Edits to a minibinder against dihydrofolate reductase

The target was dihydrofolate reductase.

Target sequence: MARRIGMIVAISPEGVIGVDGKIPWHYSGDFKRFKALTMGGTLIMGRNTWASIGRPLPGRRNVVVTSHPEQVKHPDVECFADLDAAVASCENDGCEGGIWLIGGAGIYHAGMEIADFIDVTYAPDHIKVEGAVRFPEIDETIWERGELHSIEGEPALKQATFTRRKNT

Starting binder sequence: MNMTKKELEELFDLIEDVNEDADNYSYEEIVERAKKSLLGQHILKDLEENKEAFIAYLKERRQ

Structure prediction before any mutation:
């Protein structure tokens, strides 16, 4: 079975994923779920997301897409010039887990063309601030939203997985 | 009301994801490092609301 490429994201009702380089809400169960899903896999992120996380996440291969690899100064982090190169590097990377696009907006935008699924967590927090960063529009003629599920320990959160519709 | 031992163990597991060698840090250092991390910020509320229980958990864990 080929490794699947997933995007994983939490969004507000307005589609917001960040304000001023921060996630504007805090749910421990969302972090717990993120860790459980990504363990043993490969994380692909932009430079700003890397800077915001602050260290390579253990038990996962950490990959940063950047044209300025000199600004990513960590021996356990690999850099690639674009998303396609980063994904190509996963073919023989020794990881059996999923390939996860974890943000930010530039990575998600590029990932719309290549991801096999989108794992979306819906936060109830309304964010109406200038300069908010949003997840790209999910074209539902291309993507089918699965059932909404609760997240363990987080009654305010709902989750759905989008998969690509078949042609015809 | 208060976190169980299992819940405190789960909280520490998340801390280890964002804070290398967390067993060697004080509660205050764990909080400060969590504030600086995108993922660590998710657990700040739990850390602050359960401070005494978590400090006791750290002492027990380190014996």
């Amino acid at each position: 079975m080929a490794r699947r490429i997933g995007m994983i994201v939490a969004i507000s009702p307005e589609g917001v994923i960040g304000v001023d380089g921060k996630i504007p809400w805090h749910y421990s169960g969302d972090f717990k779920r993120f860790k459980a899903l990504t363990m043993g896999g490969t994380l692909i992120m932009g430079r700003n997301t890397w800077a915001s996380i602050g260290r390579p996440l253990p038990g996962r291969r950490n990959v940063v897409v950047t044209s300025h690899p000199e600004q990513v100064k960590h021996p356990d982090v690999e850099c690639f010039a674009d998303l396609d190169a980063a994904v190509a590097s996963c073919e023989n990377d020794g990881c059996e887990g999923g390939i996860w696009l974890i943000g930010g907006a530039g990575i998600y935008h590029a990932g719309m063309e290549i991801a096999d699924f989108i794992d979306v967590t819906y936060a109830p927090d309304h964010i109406k601030v200038e300069g908010a960063v949003r997840f790209p529009e999910i074209d539902e003629t291309i993507w089918e939203r699965g059932e909404l599920h609760s997240i363990e320990g987080e009654p305010a959160l709902k989750q759905a997985t989008f998969t690509r519709r078949k042609n015809t | 009301m208060n976190m169980t031992k299992k819940e405190l163990e789960e909280l520490f597991d998340l801390i280890e994801d964002v804070n290398e060698d967390a067993d060697n840090y004080s509660y205050e250092e764990i909080v400060e490092r969590a504030k600086k991390s995108l993922l660590g910020q998710h657990i700040l509320k739990d850390l602050e609301e359960n401070k005494e229980a978590f400090i006791a958990y750290l002492k027990e864990r380190r014996q």

Nothing was measured in a laboratory, and all structures and outcomes were computed predictions.

1. With Val18Met, in the binder's first helix, predicted affinity fell below that of the starting sequence, which remained the working design. Valine had rested against target Phe31, and methionine also reached target Ile53. However, binder Asp13 and Asp17 both lost their salt bridges to target Lys35, suggesting that the longer side chain disturbed the seating of the helix.

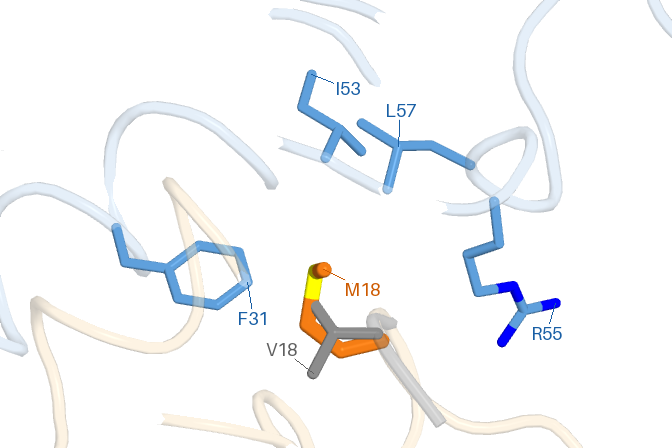
Val18Met near target Phe31 and Ile53, with the old side chain in gray, the new one in orange and target residues in blue. Dashes in these pictures mark polar contacts in a single prediction; only those that persist from model to model count as bonds in the text.

2. Gly40Ile, in the third helix, made the design far less likely to bind, by the model. Glycine had made no stable target contact, and the variant could not be placed reliably, so contacts did not explain the result. A branched side chain may have crowded the binder's own fold.

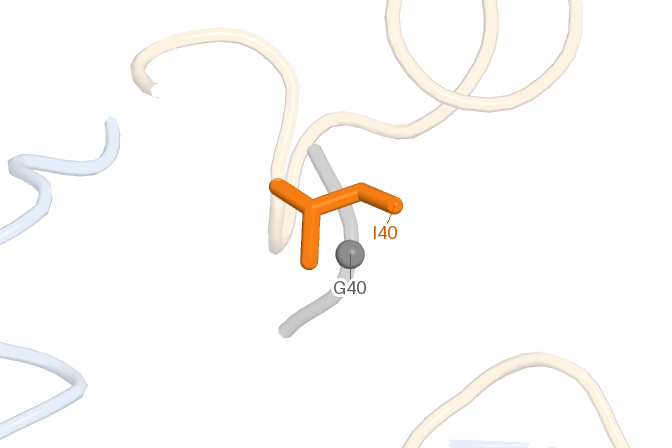
Gly40Ile, with no target residue close enough to be drawn.

3. Leu38Trp, in the loop before the third helix, was predicted to bind better and was carried into the working design. Tryptophan kept leucine's packing against target Ile23 and Ser52 and the backbone hydrogen bond to the latter, but gave up target Lys22 and Ile53. Binder Gln41 shifted its packing from target His26 to Lys22 and Ile23. The broad ring probably covered this partly nonpolar patch better.

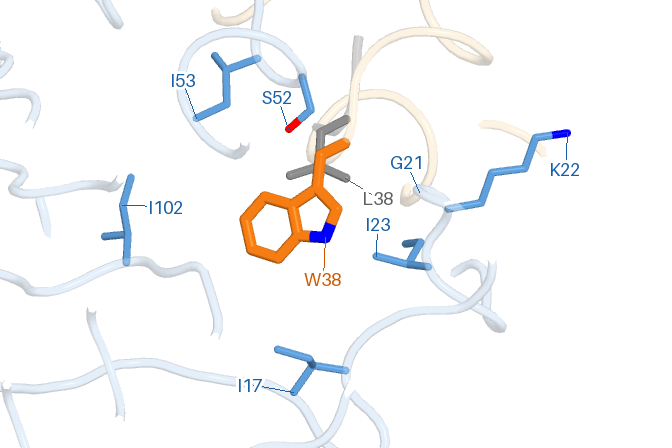
Leu38Trp among target Lys22, Ile23, Ser52 and Ile53.

4. Asp17Thr and Leu44His together sent computed binding sharply down. In the first helix, Asp17 had lain against target Phe31 and formed salt bridges with target Lys35 and Arg60. In the third, Leu44 had touched target His26. No dependable complex emerged. Losing the negative charge was a plausible cause, but the two edits could not be separated.

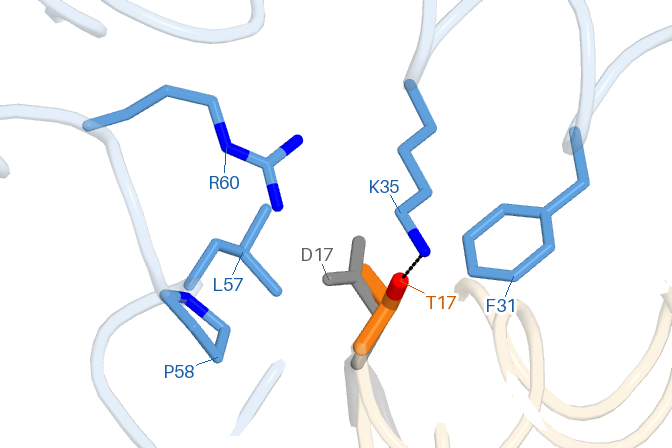
Asp17Thr beside target Phe31, Lys35 and Arg60.

5. The design carrying Leu14Phe, in the first helix, came out far behind in the prediction. Leucine had fitted against target Phe31 and Lys32, whereas phenylalanine left the binder's position uncertain. Both side chains are hydrophobic, which pointed to size or shape as the difficulty.

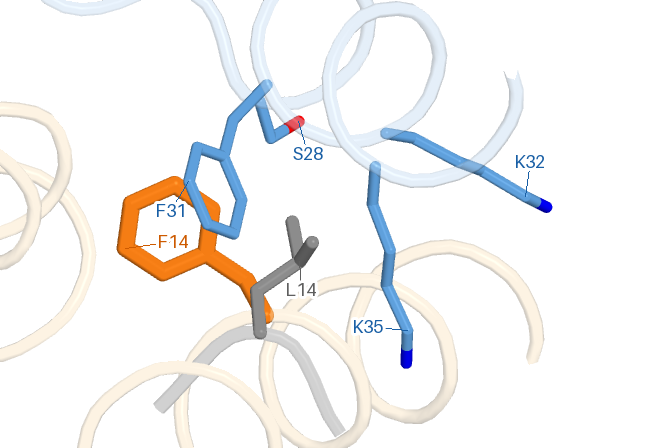
Leu14Phe with target Ser28, Phe31, Lys32 and Lys35.

6. When Leu14Glu was paired with Asp17Pro, predicted affinity fell steeply, and the model found no convincing arrangement of the two proteins. Glutamate put a charge where leucine had met target Phe31. Proline removed the carboxylate that had paired with target Lys35 and Arg60, and it also tends to break helices. Either edit might have been enough.

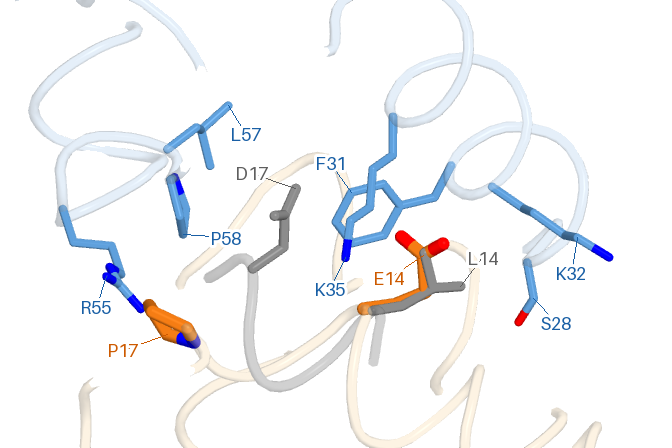
Leu14Glu and Asp17Pro laid onto the earlier design's pose, near target Phe31, Lys32, Lys35 and Leu57.

7. Glu10Leu, earlier in the first helix, was predicted to bind much worse. Glutamate had formed a salt bridge with target Lys32, which leucine only grazed. Binder Gln41 and His42 also lost hydrogen bonds to the target backbone. Contacts gained elsewhere apparently could not make up for these losses, and the position seemed to call for an acid.

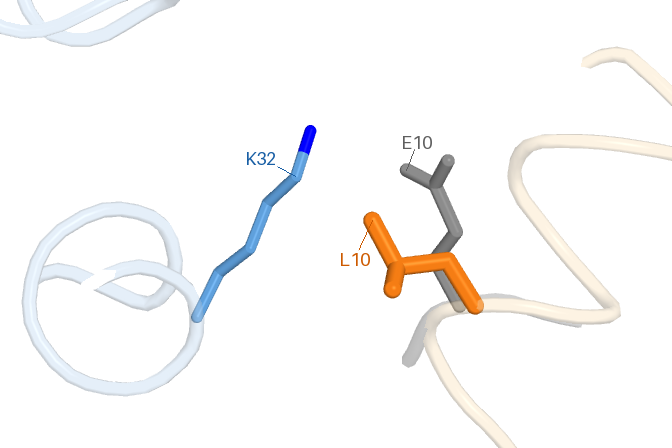
Glu10Leu next to target Lys32.

8. After the loop edit Trp38Glu, computed binding went down. Glutamate retained the contacts with target Ile23 and Ser52, adding packing against target Lys22 and a hydrogen bond to the backbone of target Ile23. Among other shifts, binder Leu39 lost contact with target Phe34. The order of tryptophan, then leucine, with glutamate also below tryptophan, suggested that a large nonpolar surface mattered more here than an extra polar bond.

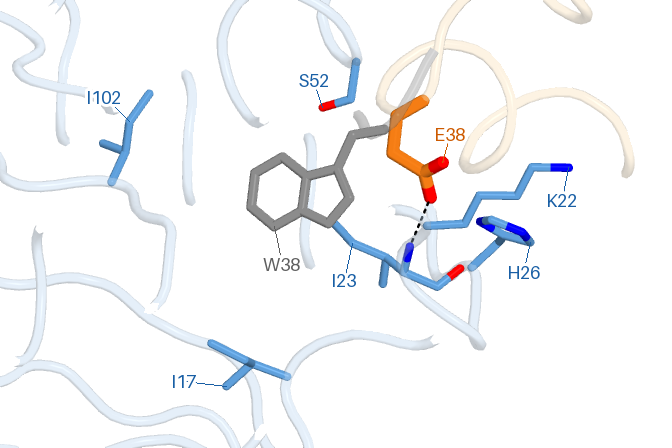
Trp38Glu among target Lys22, Ile23, His26 and Ser52.

9. Asp17Leu left the design much less likely to bind, by the model, and without a trustworthy bound structure. Leucine resembles aspartate in shape and could in principle pack against target Phe31, but it cannot form salt bridges with target Lys35 and Arg60. Charge therefore appeared to be the important property.

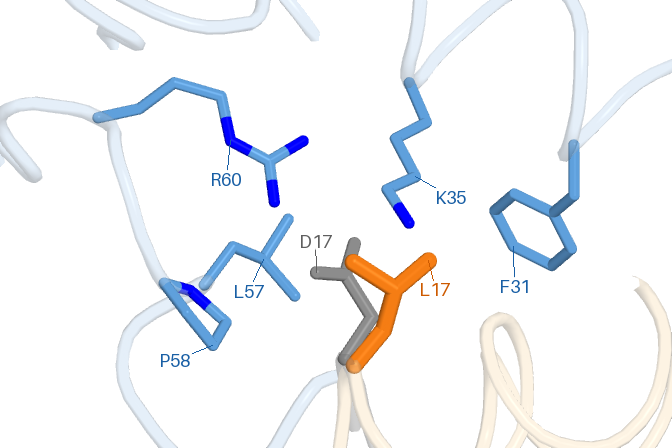
Asp17Leu beside target Phe31, Lys35, Leu57 and Arg60.

10. With Asn19Met, in the loop after the first helix, predicted affinity rose, and the edit joined Trp38 in the working design. Both residues merely brushed target Arg55, so direct contact did not explain the gain. Binder Asp13 recovered its salt bridge to target Lys35, and binder Asp17 added contacts with target Arg55 and Leu57, while the third helix lost some. The first helix may have settled more favorably.

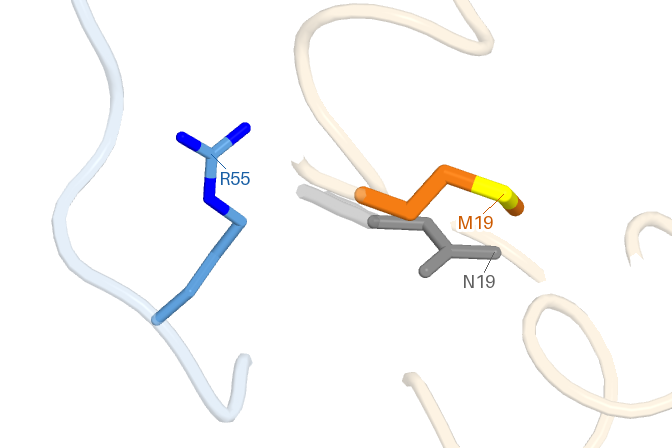
Asn19Met next to target Arg55.

11. The combination of Asp13Glu and Asp17Trp finished far behind the working design in the prediction. Both aspartates had formed salt bridges with target Lys35, and binder Asp17 had another with target Arg60. The variant had no reliable placement. Asp17Trp was the more drastic chemical change, since Asp13Glu preserved the charge, but this design alone could not assign the loss.

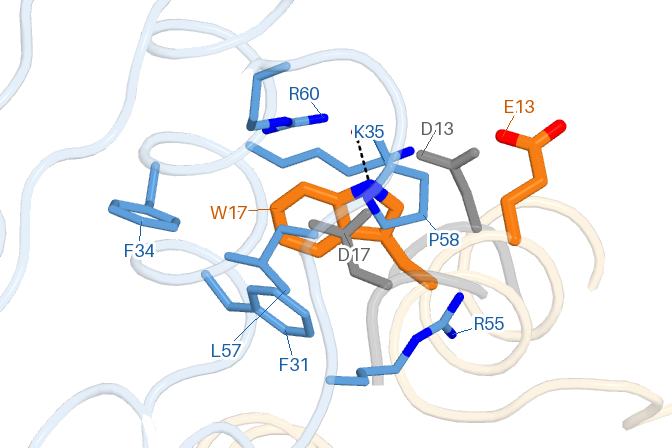
Asp13Glu and Asp17Trp with target Phe31, Lys35, Arg55 and Arg60.

12. A design with Leu14Gln and Leu39Val was predicted to bind far worse. Binder Leu14 had contacted target Ser28, Phe31 and Lys32, while Leu39, in the third helix, had sat among target Phe31, Phe34, Ile53 and Leu57. The new complex was too uncertain to interpret. A polar amide at one position and a shorter side chain at the other could each have weakened hydrophobic packing.

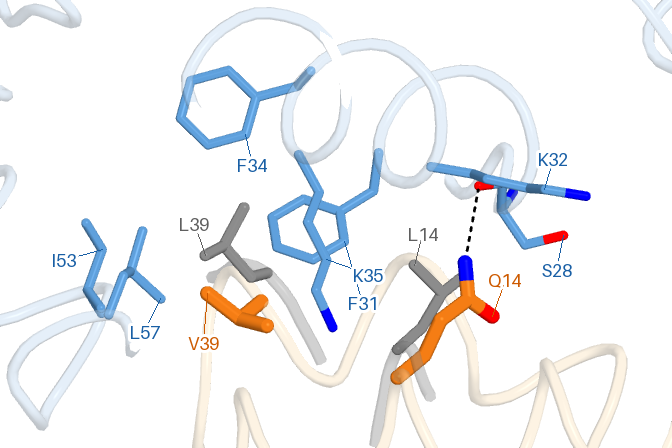
Leu14Gln and Leu39Val near target Phe31, Phe34, Ile53 and Leu57.

13. Gln41Glu, in the third helix, brought computed binding down. Glutamine had packed against target Lys22 and made a backbone hydrogen bond to target His26. Glutamate instead formed a salt bridge with the lysine and packed against the histidine. The new charge pair perhaps failed to repay the cost of drawing a carboxylate out of water.

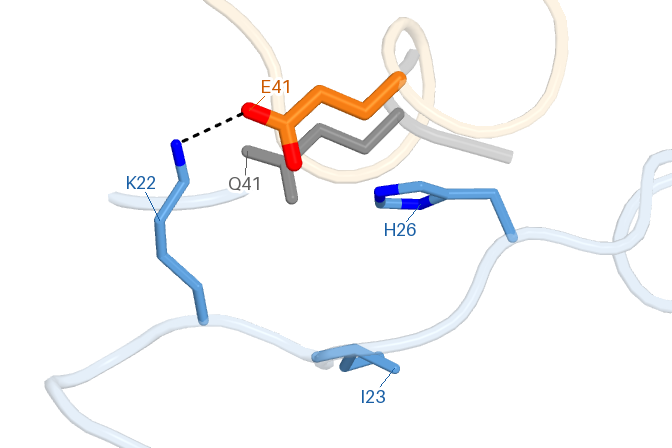
Gln41Glu with target Lys22, Ile23 and His26.

14. Asp17Trp alone caused a large fall in predicted affinity, showing that it did not need Asp13Glu to do so. The model again could not settle on a bound arrangement. As with leucine, the likely cause was removal of the acid that paired with target Lys35 and Arg60, possibly compounded here by bulk.

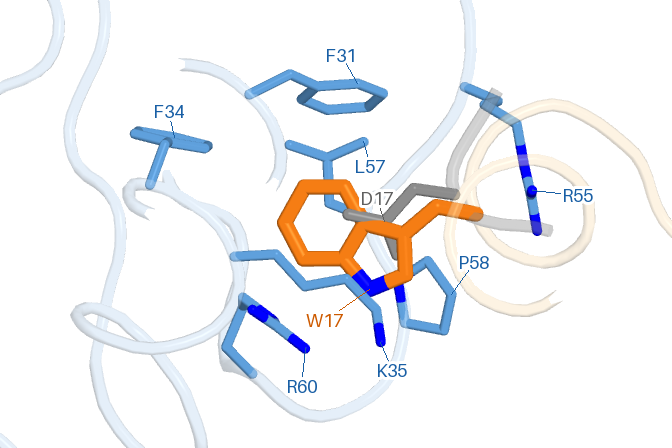
Asp17Trp among target Phe31, Phe34, Lys35 and Arg60.

15. Two loop edits, Asn2Ser and Tyr25Lys, together came out ahead in the prediction, and both entered the working design. Neither position held a lasting target contact before or after. Elsewhere, binder Arg33 gained a hydrogen bond to the backbone of target Ile53, and binder Ile43 came to rest against target Ser28. The benefit seemed indirect and could not be credited to either edit alone.

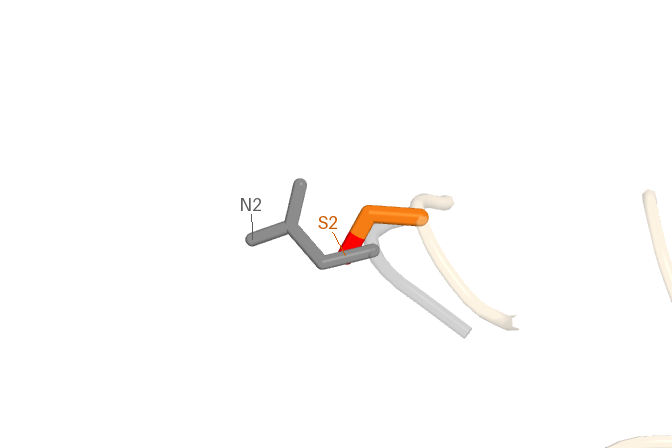
Asn2Ser, with no target residue near enough to be shown.

16. Gln41Glu, repeated on the updated working design, was predicted to bind much worse. Glutamate kept the backbone hydrogen bond to target His26 and added packing against it, but this time formed no salt bridge with target Lys22. The contacts offered no clear explanation, although an unpaired charge would be consistent with the larger penalty.

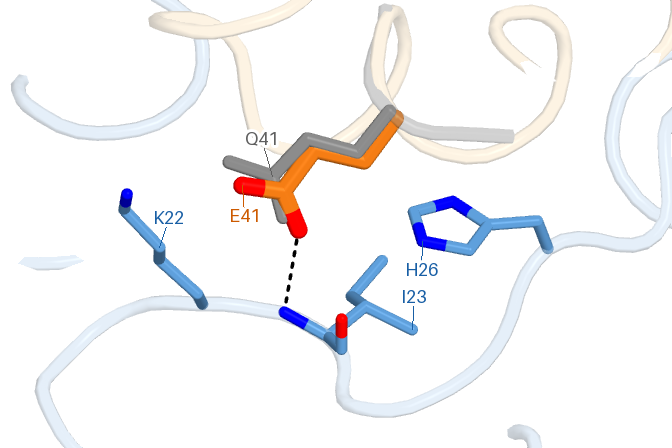
Gln41Glu beside target Lys22, Ile23 and His26.

17. Val18Leu made binding less likely, by the model. Leucine touched target Phe31 as valine had, and binder His42 gained contacts with target Tyr27, Ser28 and Asp30, so the contacts did not account for the decline. Taken with Val18Met, the result suggested that this first-helix position preferred a compact side chain.

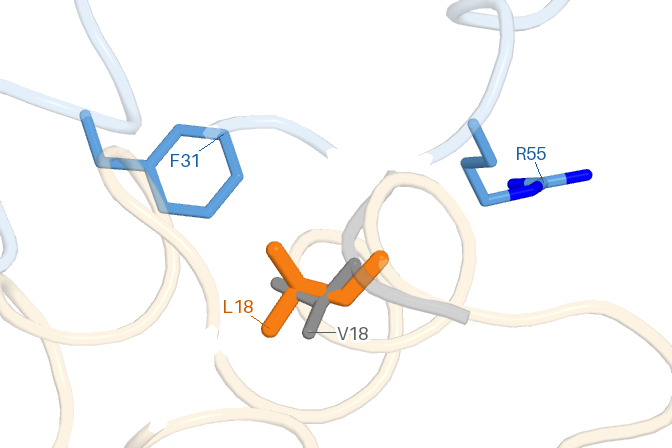
Val18Leu near target Phe31 and Arg55.

The best design overall was design 15, which carried Asn2Ser, Asn19Met, Tyr25Lys and Leu38Trp. It was predicted to bind far better than the starting sequence, and its interface was modelled with confidence.

Final binder sequence: MSMTKKELEELFDLIEDVMEDADNKSYEEIVERAKKSWLGQHILKDLEENKEAFIAYLKERRQ

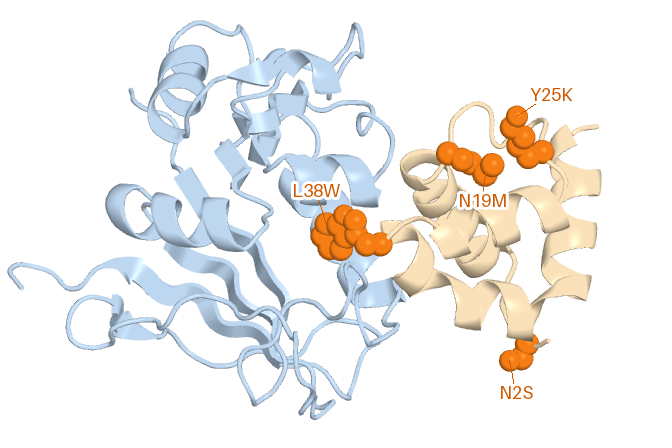
The whole final complex, with the target in pale blue, the binder in pale orange and side chains that differ from the start as orange spheres.

Against this target, the predictions favored a hydrophobic center flanked by acids. Binder Leu14, Val18, Leu39, His42 and Ile43 gathered around target Phe31, with leucine preferred at position 14 and compact valine at 18. Leu39 reached further across the hydrophobic patch, although it was never edited alone. The acids with the clearest support were binder Asp17, facing target Lys35 and Arg60, and binder Glu10, facing target Lys32.

The predictions also favored a large aromatic side chain at binder position 38, against target Ile23 and Ser52, and neutral glutamine at 41, beside target His26. In the binder's loops, Met19 and the pair of Ser2 and Lys25 appeared to help indirectly. The edits to avoid, by the model, were those that removed the acid at 10 or 17, enlarged the side chain at 14, 18 or 40, or placed glutamate at 38 or 41.